A tryptophan on a helix of the target, a DUF222 domain-containing protein, stood out at a site otherwise made up largely of valines and arginines. A 69-residue minibinder was modelled against this site, and each mutant of the binder was built on the running best and compared with it. All structures and binding outcomes described here were computed by prediction, not measured.

Target sequence: MTDATGPEVDERLDAVVRACEAIERYVADAAPSDVVLDAVRMRLVEIGAVVAALPGVLTAAEPEIPWARLAGVGDRLTGRRRGVTSSVLLWTARVDVPRLREAAERLRVTGATHVLPGDPAHPDGEPSDPAG

Starting binder sequence: SNEDIDALLKHLMEEVMEEGVSPKIAKQIGKRAKKMVLEEMKRKGGIPPSLSKFLEIFEKAAKEVIAEN

Predicted complex (target, then binder):
Amino acid sequence: MTDATGPEVDERLDAVVRACEAIERYVADAAPSDVVLDAVRMRLVEIGAVVAALPGVLTAAEPEIPWARLAGVGDRLTGRRRGVTSSVLLWTARVDVPRLREAAERLRVTGATHVLPGDPAHPDGEPSDPAG
Amino acid sequence: SNEDIDALLKHLMEEVMEEGVSPKIAKQIGKRAKKMVLEEMKRKGGIPPSLSKFLEIFEKAAKEVIAEN
């Protein structure tokens, strides 16, 4: 992938963080309503789509996050015969989503120090921690 | 919580029964998986496993129980 870094990646990471923050608000109460759970499903579908578009070199820097499973979550939520029950949905929202948000925030900070595409630009923003 | 663990295991047990696993074997898988999840949480200082890790544990429990029968 050429041009795998830069503003598009930053915008995608921002979208993941905002969707995760919304989910965390939605499930803050002990027993979310069915309408709230539908909102959680919607946010997870959005997360799956965004995660699927993230460069593998970026997500490899956070190997504890199950990126492939998250990328496929939309297929399980929208058209699968087995569907996603509320138990799976709540576990994902309460356990996985906060960890995903924190990982996306870490990647966003590291990505902000990357040199943008463009050979004339001086390469002074090399990250110290992220995997290439 | 334990309630969240039990609910997720119940769902996964129902899935394997739909794939042809007997209710007796599905129950054994659920018991084995619960023990393994709780051991994993204890090893990690009480931190619950990700959904992906939970499913991995359940699949491992299923393979072990089925191999024993």

In the starting design, the target's Trp91 was surrounded by Asp4, Ile5 and Leu8 from the binder's first helix, Pro48 and Pro49 from a loop, and Leu51 and Phe54 from its third helix.

The first mutant combined Glu15→His, at a first-helix position with no stable target contact, and Pro48→Ala. The proline had rested on the target's Trp91 and Val95, its backbone hydrogen-bonded to Arg99. The predicted effect was strongly negative. Ala48 kept those contacts and His15 made none, but binder Ser52 lost its hydrogen bond to target Arg69. Neither mutation could be blamed separately.

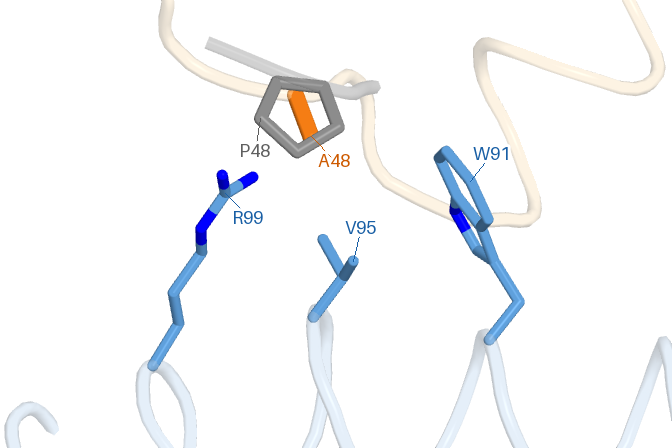
Pro48→Ala beside Trp91, Val95 and Arg99, with the old side chain in gray, the new one in orange and target residues in blue. The close-ups each come from a single predicted structure, whose polar contacts are dashed; some don't hold up in repeat predictions, and the text doesn't count them.

Ala7→Val changed a first-helix residue that grazed target Ser87, and Pro48→Asp replaced the same loop proline as before. Predicted binding was essentially unchanged, and the starting design remained the running best. Both new residues kept the old contacts. Elsewhere, binder Glu18 gained a salt bridge to target Arg81 while binder Leu8 parted from target Val88, changes that may have offset each other.

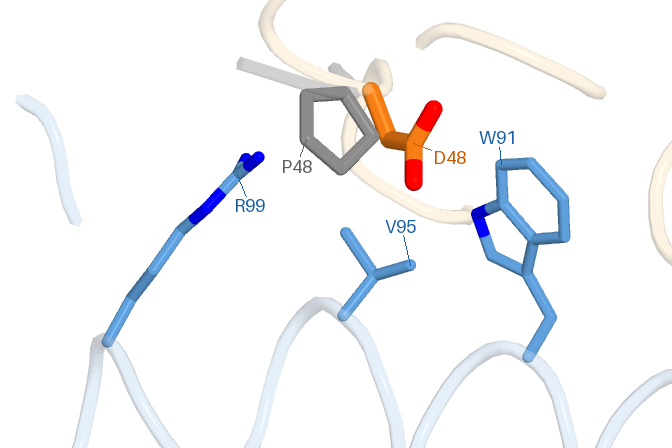
Pro48→Asp with the target's Trp91, Val95 and Arg99.

Ala7→Ile was next paired with Leu8→Ala, which shortened a side chain lying against the target's Ser87, Val88 and Trp91. The pair was predicted to impair binding severely, and the binder could not be placed reliably. Loss of the leucine's nonpolar bulk was a plausible cause, though it was not tested alone.

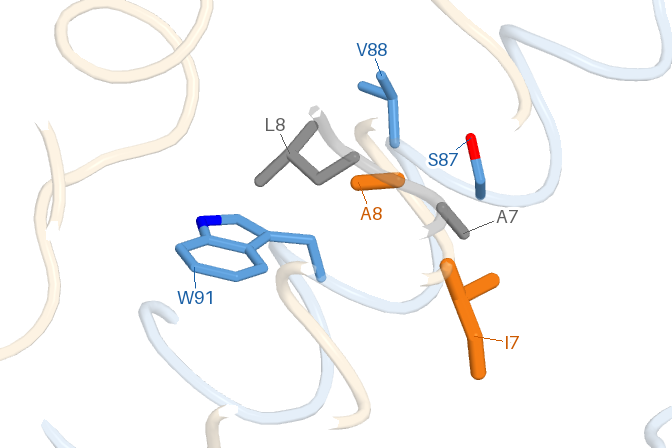
Leu8→Ala and Ala7→Ile near the target's Ser87, Val88 and Trp91.

In the third helix, Ser52→Ile replaced the hydrogen-bonding partner of target Arg69, and Phe54→Trp enlarged a ring that touched target Trp91. A large negative effect was predicted, with no dependable binding pose. Either the missing hydroxyl or crowding by the larger side chains could have been responsible.

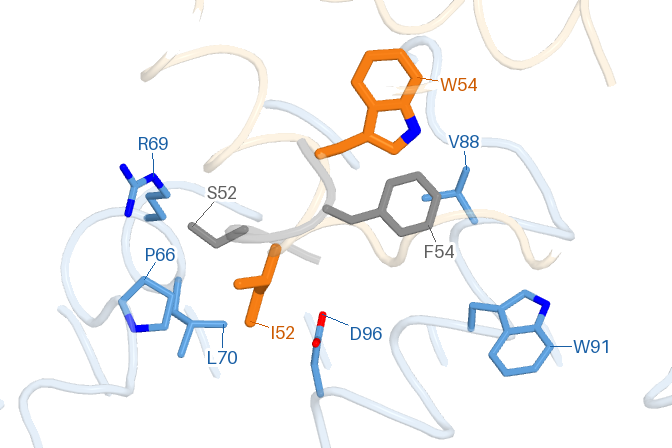
Ser52→Ile and Phe54→Trp amid target residues including Arg69, Val88, Trp91 and Asp96.

Phe54→Trp was also combined with Leu51→Lys. The leucine had nestled against the target's Val88 and Trp91 and made a backbone hydrogen bond to Asp96. This mutant was likewise predicted to impair binding greatly, and its position was uncertain. A charged amine would probably be costly on that nonpolar patch, although the tryptophan shared with the previous mutant may have contributed.

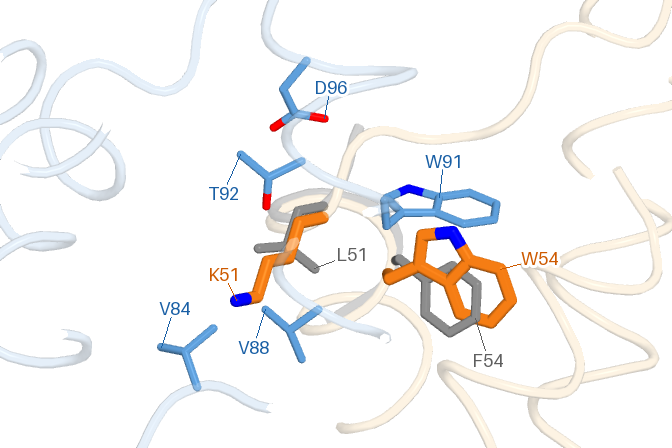
Leu51→Lys and Phe54→Trp, overlaid on the earlier pose, with the target's Val88, Trp91 and Asp96.

Phe54→Gln alone exchanged the ring beside target Trp91 for a polar amide. The predicted effect was sharply negative. No credible pose remained, suggesting that the phenylalanine was needed to pack against the indole or to support the binder's fold around it.

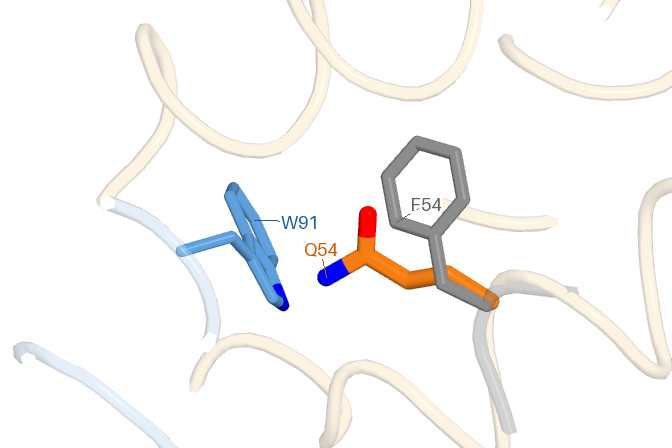
Phe54→Gln, superimposed on the earlier pose, next to target Trp91.

Glu15→Ile, another single mutation, replaced a residue that had no persistent contact with the target. It was predicted to impair binding. Ile15 made no lasting contact either, but target Arg69 lost its hydrogen bond to binder Ser52 and met binder Leu51 instead. That bond had also disappeared in the His15 mutant, hinting at an indirect effect on how the binder sat.

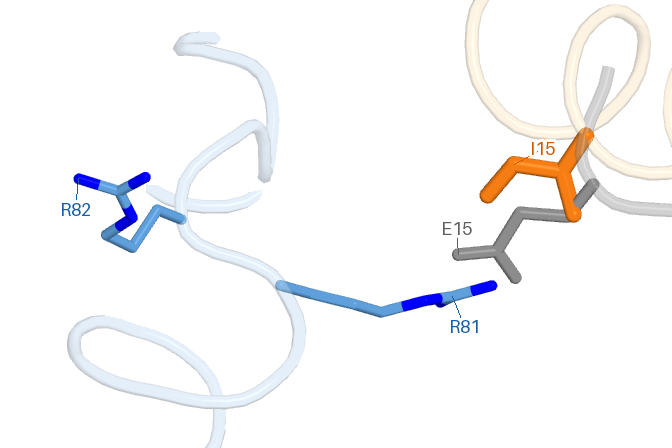
Glu15→Ile with the target's Arg81 and Arg82.

Asp4→Lys and Leu8→Phe altered first-helix neighbours of target Trp91, of which the leucine also reached Ser87 and Val88. Together they had a strongly negative predicted effect and left the complex poorly defined. The reversed charge may have been unwelcome on an arginine-rich surface, or the ring too large for the leucine's space.

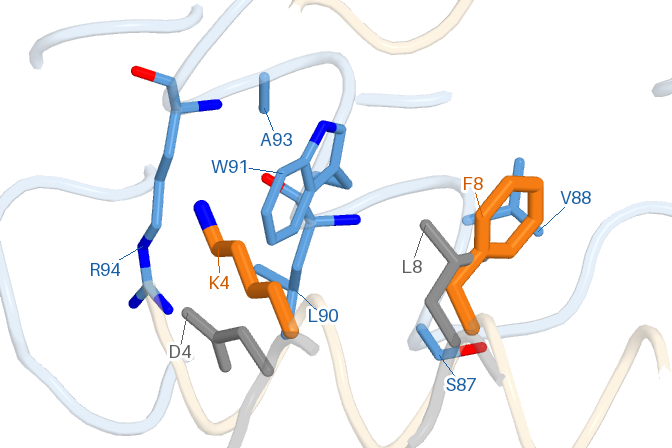
Leu8→Phe and Asp4→Lys, overlaid on the earlier pose, near the target's Ser87, Val88, Trp91 and Arg94.

In the loop, Ile47→Lys accompanied a repeat of Pro48→Asp. The isoleucine had only brushed target Arg99, whereas the proline engaged Trp91, Val95 and Arg99. The pair was predicted to improve binding, and this mutant became the running best. Asp48 preserved the proline's contacts, and Lys47 lay against target Arg99 despite their like charges. The adjacent aspartate may have eased that repulsion, but the contacts did not clearly explain the gain.

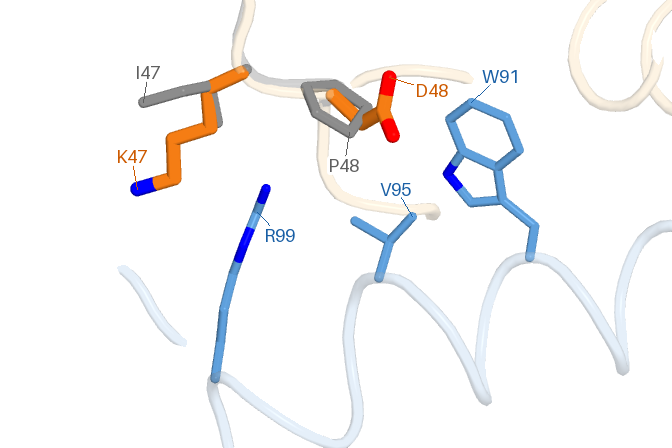
Pro48→Asp and Ile47→Lys beside the target's Trp91, Val95 and Arg99.

Pro49→Arg and Ser50→Gly followed in the same loop. Pro49 had both packed against target Trp91 and hydrogen-bonded to it through the backbone, while Ser50 skimmed the target's Trp91, Val95, Asp96 and Arg99. The predicted effect was heavily negative, and no trustworthy pose emerged. Removing proline and adding glycine probably loosened the loop, and the added positive charge may have compounded this.

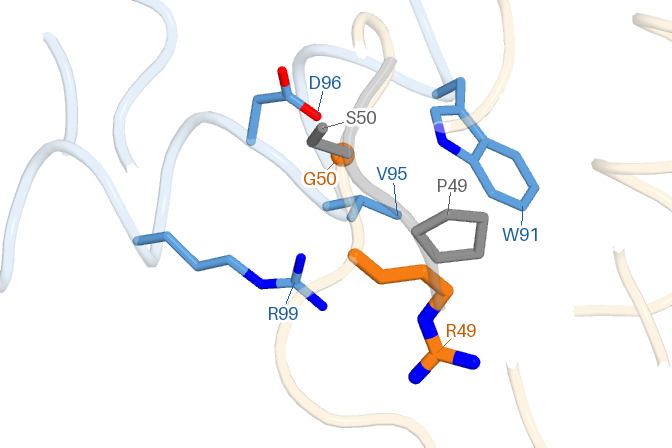
Pro49→Arg and Ser50→Gly, placed on the earlier pose, with the target's Trp91, Val95, Asp96 and Arg99.

Ile5→Gly removed a side chain that touched target Trp91, and Ala62→Lys changed a third-helix position with no regular target contact. The predicted effect was positive, and both were carried forward. Gly5 scarcely reached the tryptophan and Lys62 found no stable partner, so the contacts left the improvement unexplained. The isoleucine was evidently dispensable in this combination.

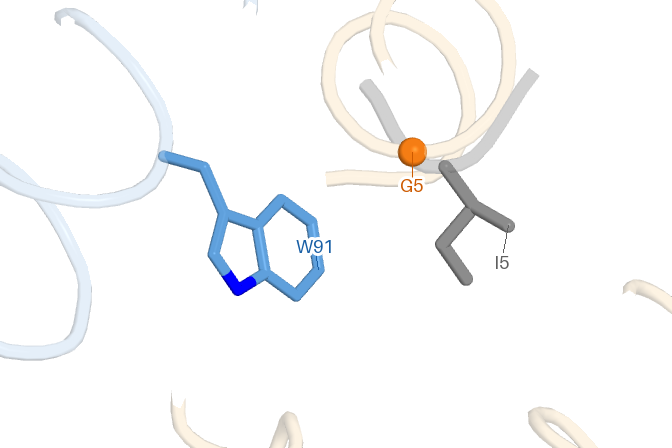
Ile5→Gly next to target Trp91.

Pro49→Glu then placed an acid where the proline had held target Trp91 by packing and a backbone hydrogen bond. It was predicted to impair binding severely, and the binder had no well-defined placement. Since mutants of either charge fared badly here, loss of the rigid proline ring seemed the likeliest common cause.

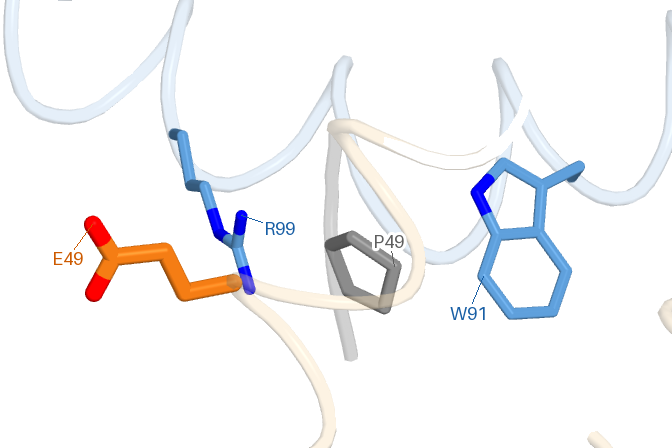
Pro49→Glu, overlaid on the earlier pose, with the target's Trp91 and Arg99.

Ala7→Val returned on its own, at the position lightly touching target Ser87. It was predicted to improve binding and joined the running best. Val7 still only grazed the serine, but binder His11 shifted from the target's Thr85 to Gly83 and Val84, and binder Glu14 gained a salt bridge to target Arg81. The valine may have reseated the first helix. Its benefit apparently depended on context, since its earlier pairing with Pro48→Asp had been neutral.

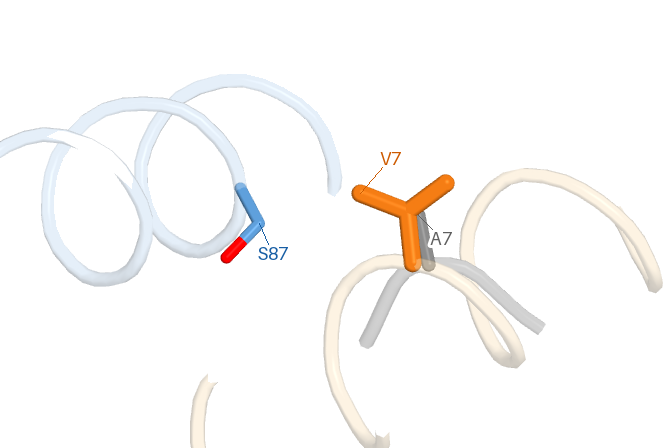
Ala7→Val beside target Ser87.

His11→Phe exchanged the imidazole now resting on the target's Gly83 and Val84 for a nonpolar ring. The predicted effect was large and negative. Phe11 touched the same residues, so the contacts gave no explanation, although histidine's smaller size or polarity may have mattered.

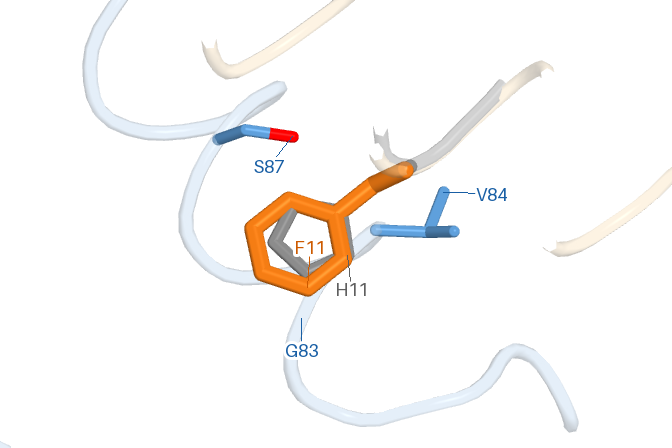
His11→Phe with the target's Gly83, Val84 and Ser87.

Glu15→Trp was combined with Ser52→Val. By this stage Glu15 formed a salt bridge with target Arg80 and touched Val84, while Ser52 leaned on target Arg69. The mutations were predicted to impair binding greatly. Trp15 lay against the target's Arg80 and Val84 without the salt bridge, and Val52 met the target's Pro66 and Arg69. Added nonpolar contact seemingly did not compensate for the polar groups removed.

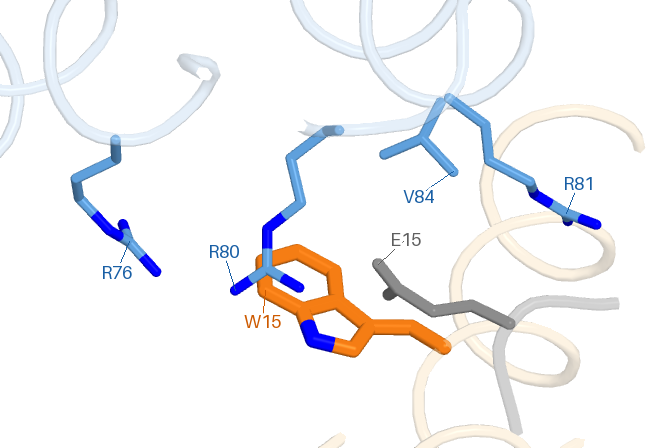
Glu15→Trp among the target's Arg76, Arg80, Arg81 and Val84.

His11→Tyr and Phe54→Trp enlarged, respectively, the ring on the target's Gly83 and Val84 and the ring on its Trp91. A strongly negative effect was predicted, and the pose was unreliable. This agreed with every earlier substitution at either position, but the two contributions could not be separated.

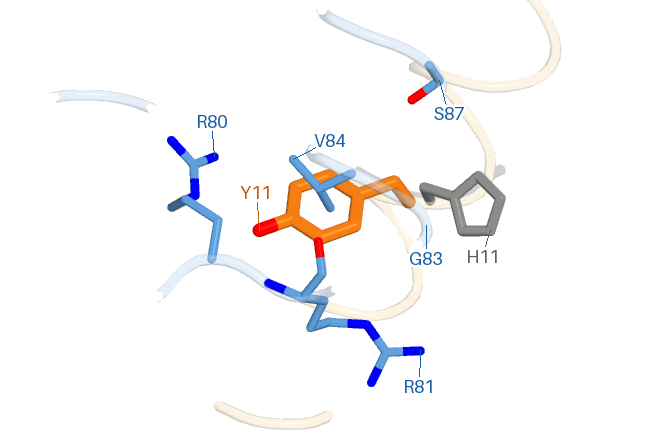
His11→Tyr, superimposed on the earlier pose, near target residues including Gly83, Val84 and Ser87.

Glu18→Lys reversed the charge of a first-helix residue that lay along target Arg81 and formed a salt bridge with it. The predicted effect was negative. Lys18 stayed against the arginine, bringing like charges together, and the salt bridges from binder Glu14 and Glu15 to target Arg81 and Arg80 also disappeared. Repulsion probably unsettled the whole charged patch.

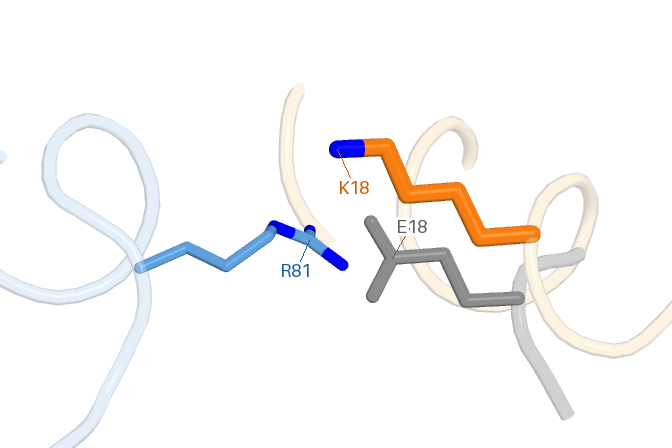
Glu18→Lys beside target Arg81.

Glu14→Trp replaced another salt-bridge partner of target Arg81. This mutation was predicted to impair binding. Trp14 made no sustained contact with the target, so a charge pair appeared to have been lost with nothing gained in return.

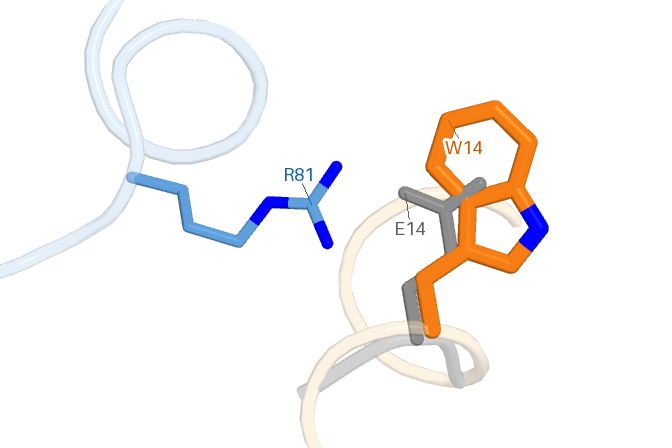
Glu14→Trp with target Arg81.

The best design overall carried Ile5→Gly, Ala7→Val, Ile47→Lys, Pro48→Asp and Ala62→Lys. Together these were predicted to improve binding greatly over the start, with a confidently modelled interface.

Final binder sequence: SNEDGDVLLKHLMEEVMEEGVSPKIAKQIGKRAKKMVLEEMKRKGGKDPSLSKFLEIFEKAKKEVIAEN

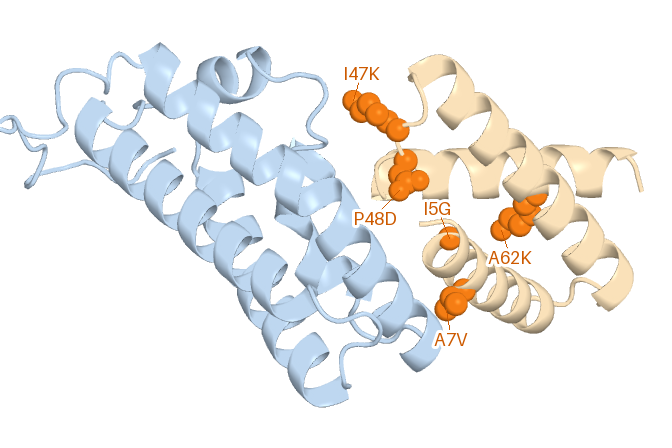
The whole final complex, with the target in pale blue, the binder in pale orange and side chains that differ from the start as orange spheres.

The predictions favored a binder that enclosed target Trp91 with closely fitting nonpolar side chains: leucines at positions 8 and 51, which also covered target Val88, proline at 49 and phenylalanine at 54. Backbone hydrogen bonds from binder positions 48, 49 and 51 reached the target's Arg99, Trp91 and Asp96, respectively. Around this centre, acidic residues suited the target's arginines, with binder Asp4 facing Arg94, Glu14 and Glu18 facing Arg81, and Glu15 facing Arg80. Histidine was preferred at binder position 11, and both mutants lacking Ser52 fared poorly, though each carried a second mutation. Room for change lay at binder positions 5, 7, 47, 48 and 62, where only valine at 7 showed a predicted benefit as a single mutation. The predictions disfavored replacing Pro49, trading those glutamates for hydrophobic or basic residues, and mutants that resized the binder's Leu8, Leu51 and Phe54 cluster or made it more polar.